The target was nucleoid-associated protein H0W78_06995 from a Planctomycetota bacterium.

Target sequence: MDLDSLMRGLGPIQDTMKKAESERAAAQFDGKAGGGAVVIHLKGDLTVSKVTIAPAAAQAATGDPSMLEDLVMVAINDALKQHTARFGASPDEQIQKLMGGSDLASLMGPLMRGLGR

Starting antibody Fv, numbered sequentially along each chain: VH: EVQLQESGPSLVKPSQTLSLTCSVTGDSFSVALLSWIRKFPGNKLEYMGYIRRRGSTSYHPSLKSRISITRDTSKNQYYLQLNSVTTEDTATYYCASGFIFVWGAGTTVTVSS VL: DIVLTQSPATLSVTPGDSVSLSCRASQSIDKYLHWYQQKSHESPRLLIKYADESASGIPSRFSGSGSGTDFTLSINSVETEDFGMYFCQQPYSVPLTFGGGTKLEIK

Folding the sequences together gives this model.
């Protein structure tokens, strides 16, 4: 086993992972409910950047917040559904989707053979 | 998806009460708010009012004295009552859900002697 | 109440023409404006939501623009099935209101 070959292989893997993480963090999704009465602006890192509520929806919720609670729940779940569709639901699916857009899979074979894997 | 279907009489006499039913099938979350809308013979649309999930209502001020919107949660049905109708209440009546309306098929009601 | 004024009231065109329909609000409603199409004996069909977002399944020849008080629905190369009524509607403030409509008819 050539240690120098192993060490030279780590750089491209690290670069590929940094690129994939940057692309994921830049992604944006809009989860909507009530035909856009509530919009949840979700980022690829699962943080919410903005919540938008139409003025008429806010007026209609006066004295009955359950309507907005339902709309917010639906909008959040819609944003998460879009995130899952793009990045996968499980760690295995997320890795698989990342590899579809990167060279990571082609780099891991030599690395694993170098470690006796 | 949600589907909405209006039903009720096609002819009502002046001074009587107009009663319509909106039957809802499909996704309950698309019906957080149920509205009634009517279209007059001249193609003018009027928003009549709505009922929220917990049963509270809001009515157009011009109709407030004679309109009632109710629901039966066990049947997934919503009801419009309009009292003391005149020939000016002749219209096609729609139920609709949400603020971007998903419209029912509509039912035409003629108020005539 | 927010008044929506649509113009023209009637627009006579030949299939293949491109047209624009106007909706003006009595106060700013940001981008909170929807466009509906209604053909004879049918319920209204959502075309454009929030001024410029196409509804699901709407042909690309329909587009919307505007914000604030002035809004436009554009139809590129009108087809025979496009003739009918077009309504704007504001979801900005209760009571929700509609424009008076524009009739698109064959010349």
């Amino acid at each position: 086993m050539d240690l120098d070959s192993l060490m030279r292989g780590l750089g491209p893997i690290q670069d590929t992972m940094k690129k994939a993480e940057s692309e994921r963090a830049a992604a944006q999704f809009d989860g909507k409910a009530g035909g856009g009465a509530v919009v949840i602006h979700l980022k690829g890192d699962l943080t919410v950047s903005k919540v938008t509520i139409a003025p008429a929806a806010a007026q209609a919720a006066t004295g009955d917040p359950s309507m907005l609670e339902d709309l917010v729940m639906v909008a959040i779940n819609d944003a998460l559904k879009q995130h899952t569709a793009r990045f996968g639901a499980s760690p295995d699916e997320q890795i698989q989707k990342l590899m579809g857009g990167s060279d990571l899979a082609s780099l891991m074979g030599p690395l694993m053979r170098g470690l006796g894997r | 998806e949600v589907q909405l279907q209006e039903s009720g009489p096609s002819l009502v006499k002046p001074s009587q009460t107009l009663s319509l039913t909106c039957s809802v099938t499909g996704d309950s979350f698309s019906v957080a708010l149920l509205s009634w809308i009517r279209k007059f013979p001249g193609n003018k649309l009027e928003y009549m009012g709505y009922i929220r999930r917990r049963g509270s209502t809001s009515y157009h001020p011009s109709l407030k004295s004679r309109i009632s919107i109710t629901r039966d949660t066990s049947k997934n049905q919503y009801y419009l009552q309009l009292n003391s109708v005149t020939t000016e209440d002749t219209a096609t009546y729609y139920c609709a859900s949400g603020f971007i309306f998903v419209w029912g098929a509509g039912t035409t009601v003629t108020v005539s002697s | 109440d927010i008044v929506l004024t649509q113009s023209p009231a009637t627009l006579s065109v030949t299939p293949g023409d491109s047209v624009s329909l106007s909706c003006r609000a009595s106060q700013s409603i940001d981008k909170y404006l929807h466009w509906y199409q209604q053909k004879s004996h049918e319920s209204p069909r959502l075309l454009i939501k929030y001024a410029d977002e196409s509804a699901s399944g709407i042909p690309s020849r329909f587009s919307g623009s505007g914000s604030g008080t002035d809004f436009t629905l554009s139809i590129n190369s009108v087809e025979t099935e496009d003739f009918g009524m077009y309504f704007c509607q504001q979801p900005y403030s209760v009571p929700l209101t509609f424009g008076g409509g524009t009739k698109l008819e064959i010349k």

All structures and binding changes described here were computed predictions, not measurements.

## Design 1: light-chain P91A

Predicted binding rose with light-chain P91A, in CDR-L3. The starting antibody could not be placed reliably on the target, whereas the mutant could, with A91 just grazing target A56. So marginal a contact suggested an indirect benefit, perhaps from freeing the loop of proline's constraint. This design became the parent for subsequent mutations.

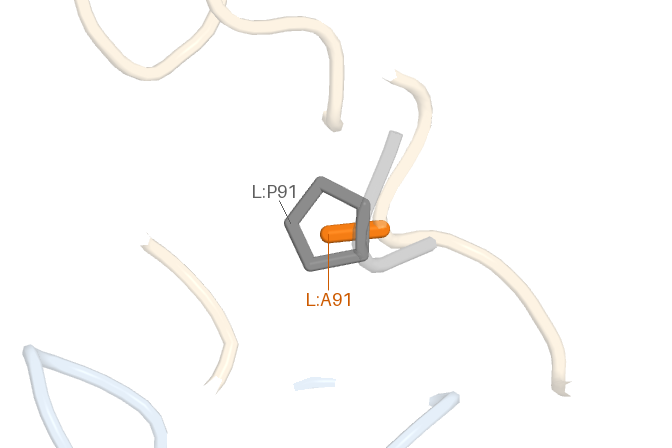
Light-chain P91A, with the old side chain gray and the new one orange; target residues, blue in other close-ups, were too distant to draw. Here and below, any dashes link polar atoms that lie close in one sampled model; the text follows the consensus of the predictions, so the two can differ.

## Design 2: heavy-chain R54H

Heavy-chain R54H, in CDR-H2, was expected to leave affinity essentially intact. Arginine had hydrogen-bonded to and rested against target S66, and histidine did the same with target D64. One polar contact apparently compensated for the other, and the parent was retained.

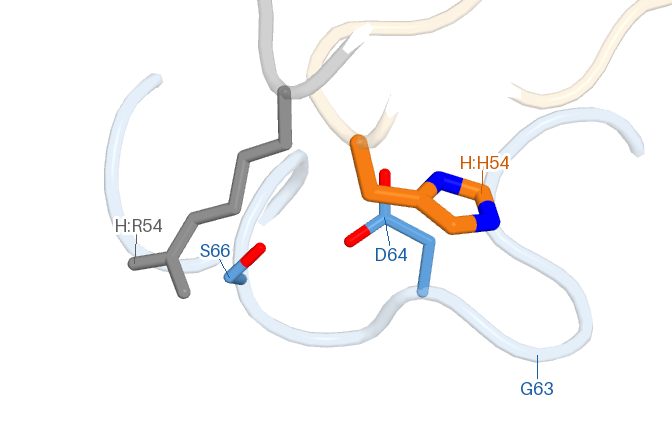
Heavy-chain R54H beside target G63, D64 and S66.

## Design 3: heavy-chain F29Y and Y50I, light-chain Y92Q

The design carrying heavy-chain F29Y and Y50I with light-chain Y92Q underperformed the parent in predicted binding. In the parent, heavy-chain F29 (CDR-H1) lay against target M73 and V74, and heavy-chain Y50 (CDR-H2) against A60. Light-chain Y92 (CDR-L3) covered target P55 and formed a backbone hydrogen bond with A56. The mutant had no dependable binding mode and was discarded. Disturbed aromatic packing was a plausible cause, but no single mutation could be blamed.

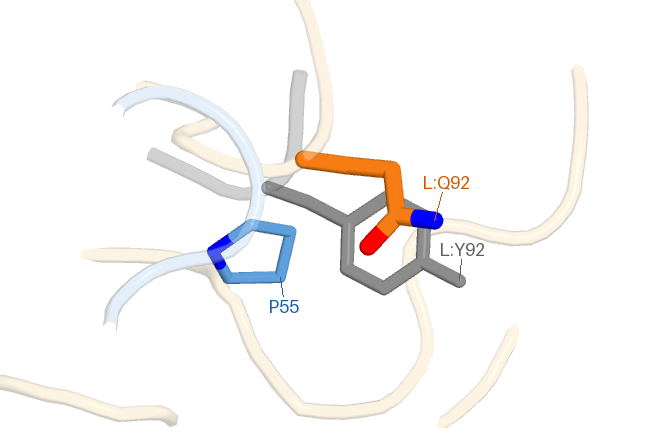
Light-chain Y92Q beside target P55.

## Design 4: heavy-chain F99V

Heavy-chain F99V, in CDR-H3, lowered predicted affinity. The phenylalanine had sat among target A37, A56, A57 and A60, its backbone hydrogen-bonded to that of G34. With valine, the antibody no longer docked convincingly. Although hydrophobic, valine was probably too short to fill the space over these small alanines, and F99 was kept.

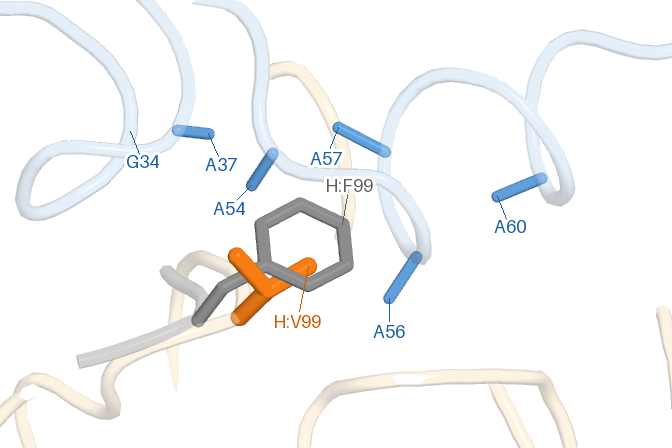
Heavy-chain F99V among target G34, A37, A54, A56, A57 and A60.

## Design 5: heavy-chain S30T

Modelled binding stayed about level with heavy-chain S30T, in CDR-H1. Serine had only brushed target G34 and V74, and threonine held no consistent contact. Elsewhere, heavy-chain R54 gained a salt bridge to target E69 and heavy-chain F99 reached M67, but neither brought a net benefit. The parent was unchanged.

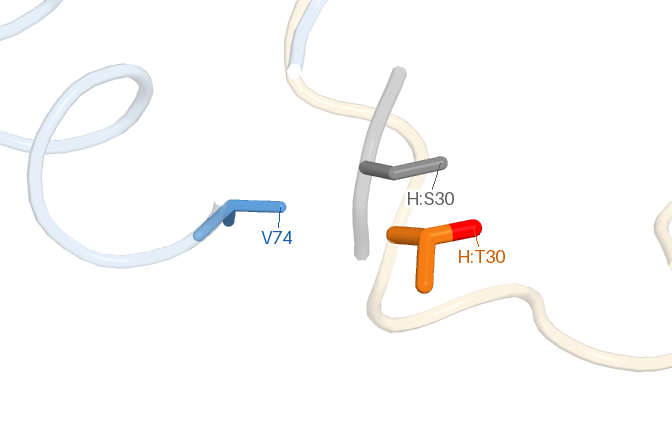
Heavy-chain S30T near target V74.

## Design 6: heavy-chain F99K

Heavy-chain F99K was expected to reduce affinity sharply. The ring's packing against the target alanines gave way to a complex with no well-defined arrangement. Lysine would have brought a charge into a nonpolar site, likely shedding water without finding a compensating partner. The mutation was rejected.

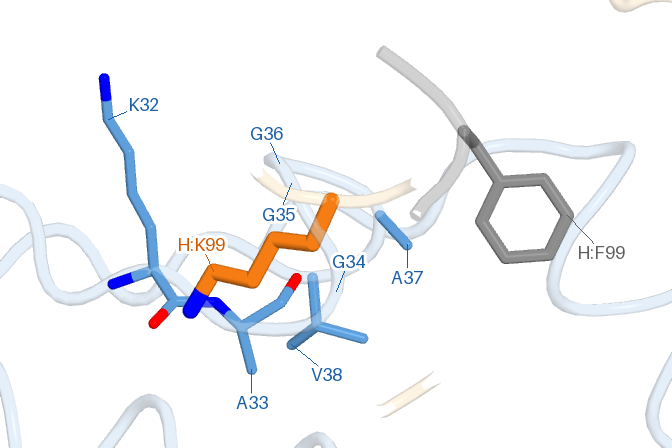
Heavy-chain F99K, laid onto the parent's pose, beside target residues K32 to V38.

## Design 7: light-chain L96F

The design carrying light-chain L96F, in CDR-L3, outperformed the parent in predicted binding. Leucine had scarcely reached target A56, whereas phenylalanine packed against it. Heavy-chain F99 also gained contact with target M67, while light-chain Y50 (CDR-L2) settled against G36 and hydrogen-bonded to the G35 backbone. The larger ring seemed to close a gap and seat neighboring loops better, and the mutation was carried forward.

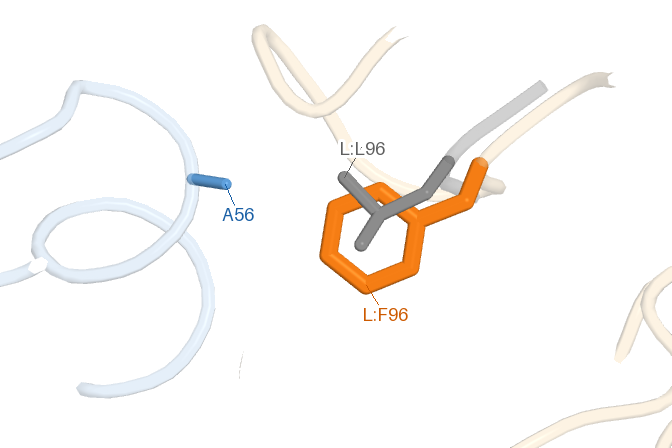
Light-chain L96F beside target A56.

## Design 8: heavy-chain L33Q

Heavy-chain L33Q, in CDR-H1, lowered computed affinity. Leucine had lightly touched target A60 and M67, and glutamine packed against M67 alone. Heavy-chain R54 gained a salt bridge to target E69 and heavy-chain S56 a hydrogen bond to D64, but light-chain Y50 lost its bond to G35. A polar amide probably suited these nonpolar neighbors poorly, and leucine stayed.

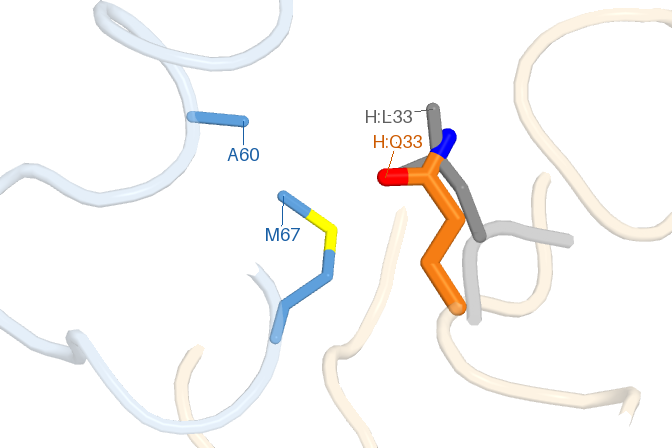
Heavy-chain L33Q beside target A60 and M67.

## Design 9: heavy-chain F99Q

Predicted binding dropped steeply with heavy-chain F99Q. The parent's phenylalanine contacted target A37, A57, A60 and M67, while the glutamine design found no reliable orientation and was set aside. Since glutamine is neutral, polarity and loss of the ring appeared sufficient to disrupt this site even without a charge.

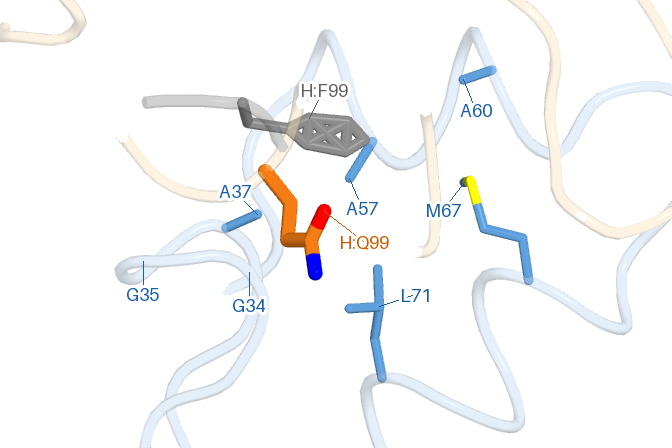
Heavy-chain F99Q, laid onto the parent's pose, among target G34, G35, A37, A57, A60, M67 and L71.

## Design 10: heavy-chain F99I

Heavy-chain F99I was expected to weaken affinity. Isoleucine maintained contact with target A37 and M67 but not A57 or A60. Heavy-chain R52 also left target M67, and light-chain Y50 lost its hydrogen bond to G35. As with valine, an aliphatic side chain cost less than a polar one, yet evidently could not span the site as phenylalanine did. F99 remained.

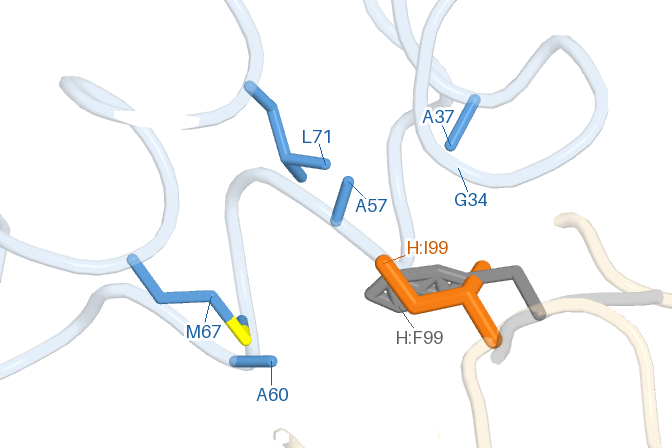
Heavy-chain F99I among target G34, A37, A57, A60, M67 and L71.

## Design 11: heavy-chain R52K

The design carrying heavy-chain R52K, in CDR-H2, surpassed the parent in modelled binding. Arginine had hydrogen-bonded to the backbone of target A60 and T62 and lain against D64 and M67. Lysine gave up the T62 bond, preserved the rest and added a salt bridge to D64. Its compact charged tip may have been better placed to meet the carboxylate. This design became the parent.

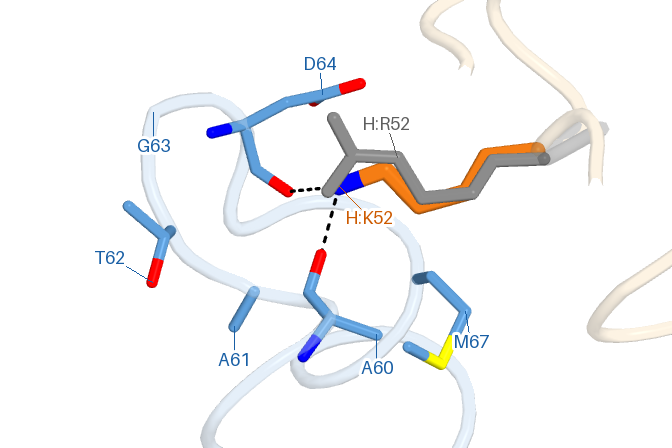
Heavy-chain R52K beside target A60, T62, D64 and M67.

## Design 12: heavy-chain L34W and I100L, light-chain V94I

Together, heavy-chain L34W and I100L and light-chain V94I raised predicted affinity. Heavy-chain position 34 (CDR-H1) made no persistent target contact before or after, and heavy-chain position 100 (CDR-H3) lost its contact with G35. In CDR-L3, light-chain I94 kept valine's packing and backbone hydrogen bond with target Q59 and extended to A56. Heavy-chain F99 additionally reached target L71. Fuller hydrophobic packing may have helped, but the contributions could not be separated, and all three mutations were adopted.

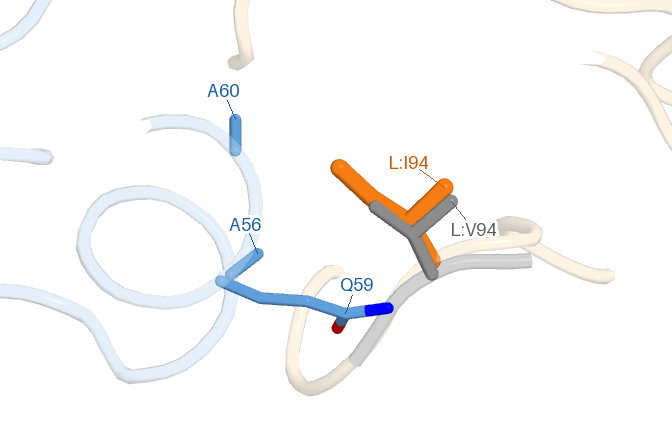
Light-chain V94I beside target A56, Q59 and A60.

## Design 13: heavy-chain L33R

Computed binding fell markedly with heavy-chain L33R. Leucine by now packed against target A60 and M67, whereas arginine contacted only M67, and both heavy-chain K52 and F99 lost that methionine. As with glutamine, a polar group seemed unwelcome here, and arginine's bulk and charge may also have displaced its neighbors. The mutation was not kept.

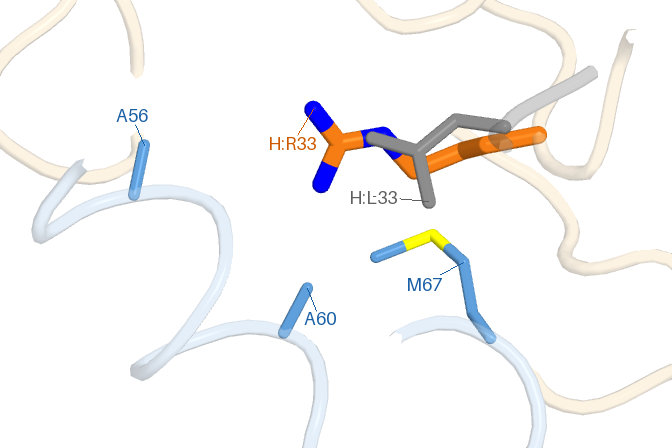
Heavy-chain L33R beside target A56, A60 and M67.

## Design 14: heavy-chain L100W

Heavy-chain L100W was expected to lower affinity. Leucine had no lasting target contact, while tryptophan packed against G35 and G36 and hydrogen-bonded to the G35 backbone. However, adjacent heavy-chain F99 lost contact with target L71. The bulky indole may have gained its hold on the glycine loop at the expense of F99's fit, and leucine was retained.

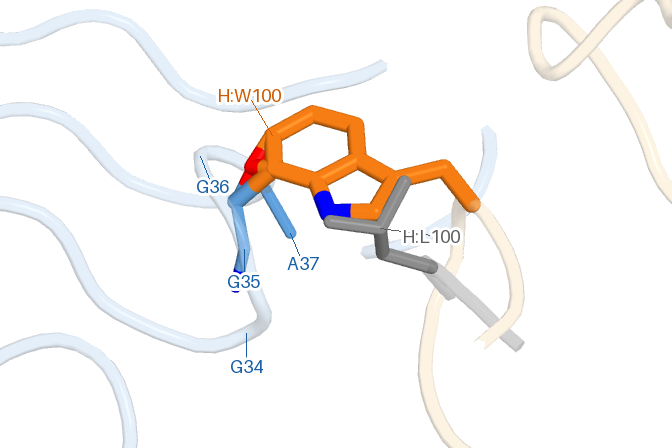
Heavy-chain L100W beside target G34, G35, G36 and A37.

## Design 15: heavy-chain F29L

The design carrying heavy-chain F29L outperformed the parent in predicted binding. Phenylalanine no longer contacted the target consistently in this parent, whereas leucine rested against D70. Heavy-chain S30 and light-chain Y50 formed hydrogen bonds to the backbone of target G34 and G35, respectively, and heavy-chain F99 regained A60, although heavy-chain L33 lost M67. The smaller side chain possibly let CDR-H1 settle more favorably, and the mutation was carried forward.

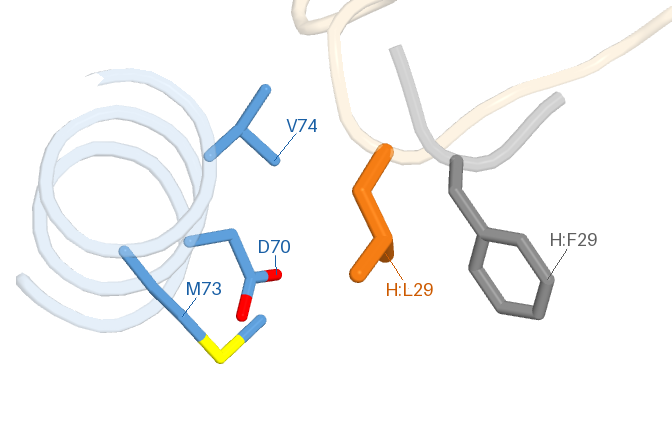
Heavy-chain F29L beside target D70, M73 and V74.

## Design 16: heavy-chain L29N, light-chain Y32F and F96V

Heavy-chain L29N with light-chain Y32F and F96V greatly lowered modelled affinity. Heavy-chain N29 left target D70 and merely skimmed V74. Light-chain F32 (CDR-L1) added target I53 to tyrosine's contacts with A54 and P55, but light-chain V96 lost A56.

Elsewhere, light-chain Y50 gained a hydrogen bond to the target G36 backbone, while heavy-chain S30 lost its bond to G34 and heavy-chain K52 and S56 lost contacts with D64. Like charges also converged, light-chain K49 approaching target K32 and light-chain E53 approaching target D30. Lost packing and repulsion plausibly contributed, though no mutation was isolated, and none was kept.

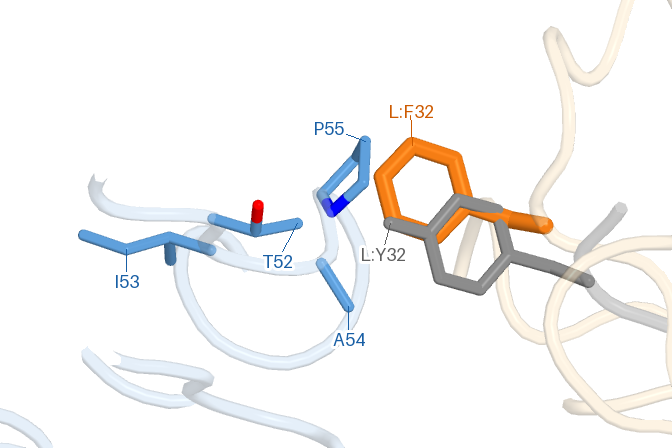
Light-chain Y32F beside target T52, I53, A54 and P55.

## Design 17: heavy-chain K52S, light-chain A91N and I94P

Predicted binding dropped sharply with heavy-chain K52S and light-chain A91N and I94P. Heavy-chain S52 hardly reached target D64, forfeiting lysine's salt bridge, A60 hydrogen bond and M67 packing. Light-chain N91, like alanine, only grazed target A56. Light-chain P94 still contacted target A56 and Q59, but lost A60 and the backbone hydrogen bond to Q59, consistent with proline's lack of an amide hydrogen.

Light-chain S93 gained a hydrogen bond to target Q59, while heavy-chain S30 lost its bond to G34 and heavy-chain F99 lost A60. The decline could not be assigned to one mutation, and the parent stood.

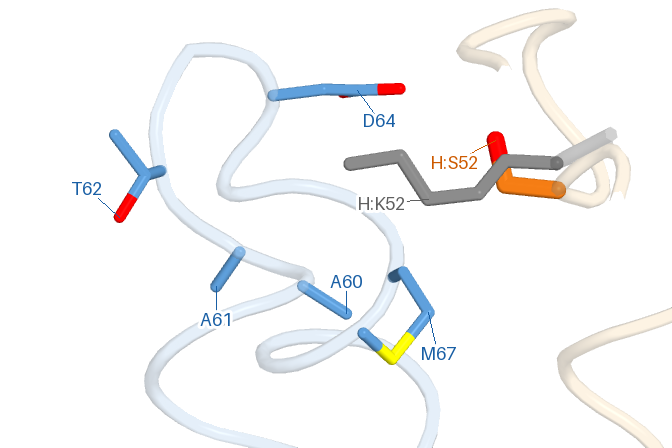
Heavy-chain K52S beside target A60, T62, D64 and M67.

## The final design and the target's preferences

Design 15 was the best overall, combining heavy-chain F29L, L34W, R52K and I100L with light-chain P91A, V94I and L96F. It was predicted to bind far better than the starting antibody, through a confidently modelled interface.

Final sequence: VH: EVQLQESGPSLVKPSQTLSLTCSVTGDSLSVALWSWIRKFPGNKLEYMGYIKRRGSTSYHPSLKSRISITRDTSKNQYYLQLNSVTTEDTATYYCASGFLFVWGAGTTVTVSS VL: DIVLTQSPATLSVTPGDSVSLSCRASQSIDKYLHWYQQKSHESPRLLIKYADESASGIPSRFSGSGSGTDFTLSINSVETEDFGMYFCQQAYSIPFTFGGGTKLEIK

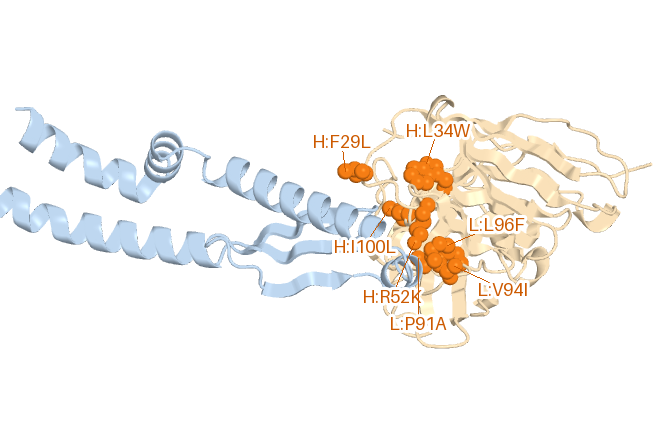
The final complex, with the target pale blue, the antibody pale orange and side chains differing from the start as orange spheres.

Above all, the predictions favored a large nonpolar ring at heavy-chain 99, where phenylalanine bridged target A37, A56, A57, A60, M67 and L71. Heavy-chain A32 also covered M67 and L71. The target helix beginning at P55 was met by aromatic and hydrophobic light-chain residues: Y32 and Y92 at P55, F96 at A56, and I94 along A56, Q59 and A60.

Around this core, the predictions favored lysine at heavy-chain 52, paired with target D64, and leucine at heavy-chain 29, against D70. Further hydrogen bonds linked heavy-chain S56 to target D64, heavy-chain S30 and light-chain Y50 to the glycine loop, and the backbone of light-chain Y92 and I94 to A56 and Q59. Alanine was preferred to proline at light-chain 91, while heavy-chain 30 and 54 tolerated threonine and histidine, respectively.

The predictions disfavored smaller or polar residues at heavy-chain 99, polar or charged residues at heavy-chain 33, and tryptophan's bulk at heavy-chain 100. New peripheral contacts did not appear to repay a disturbance of the nonpolar core.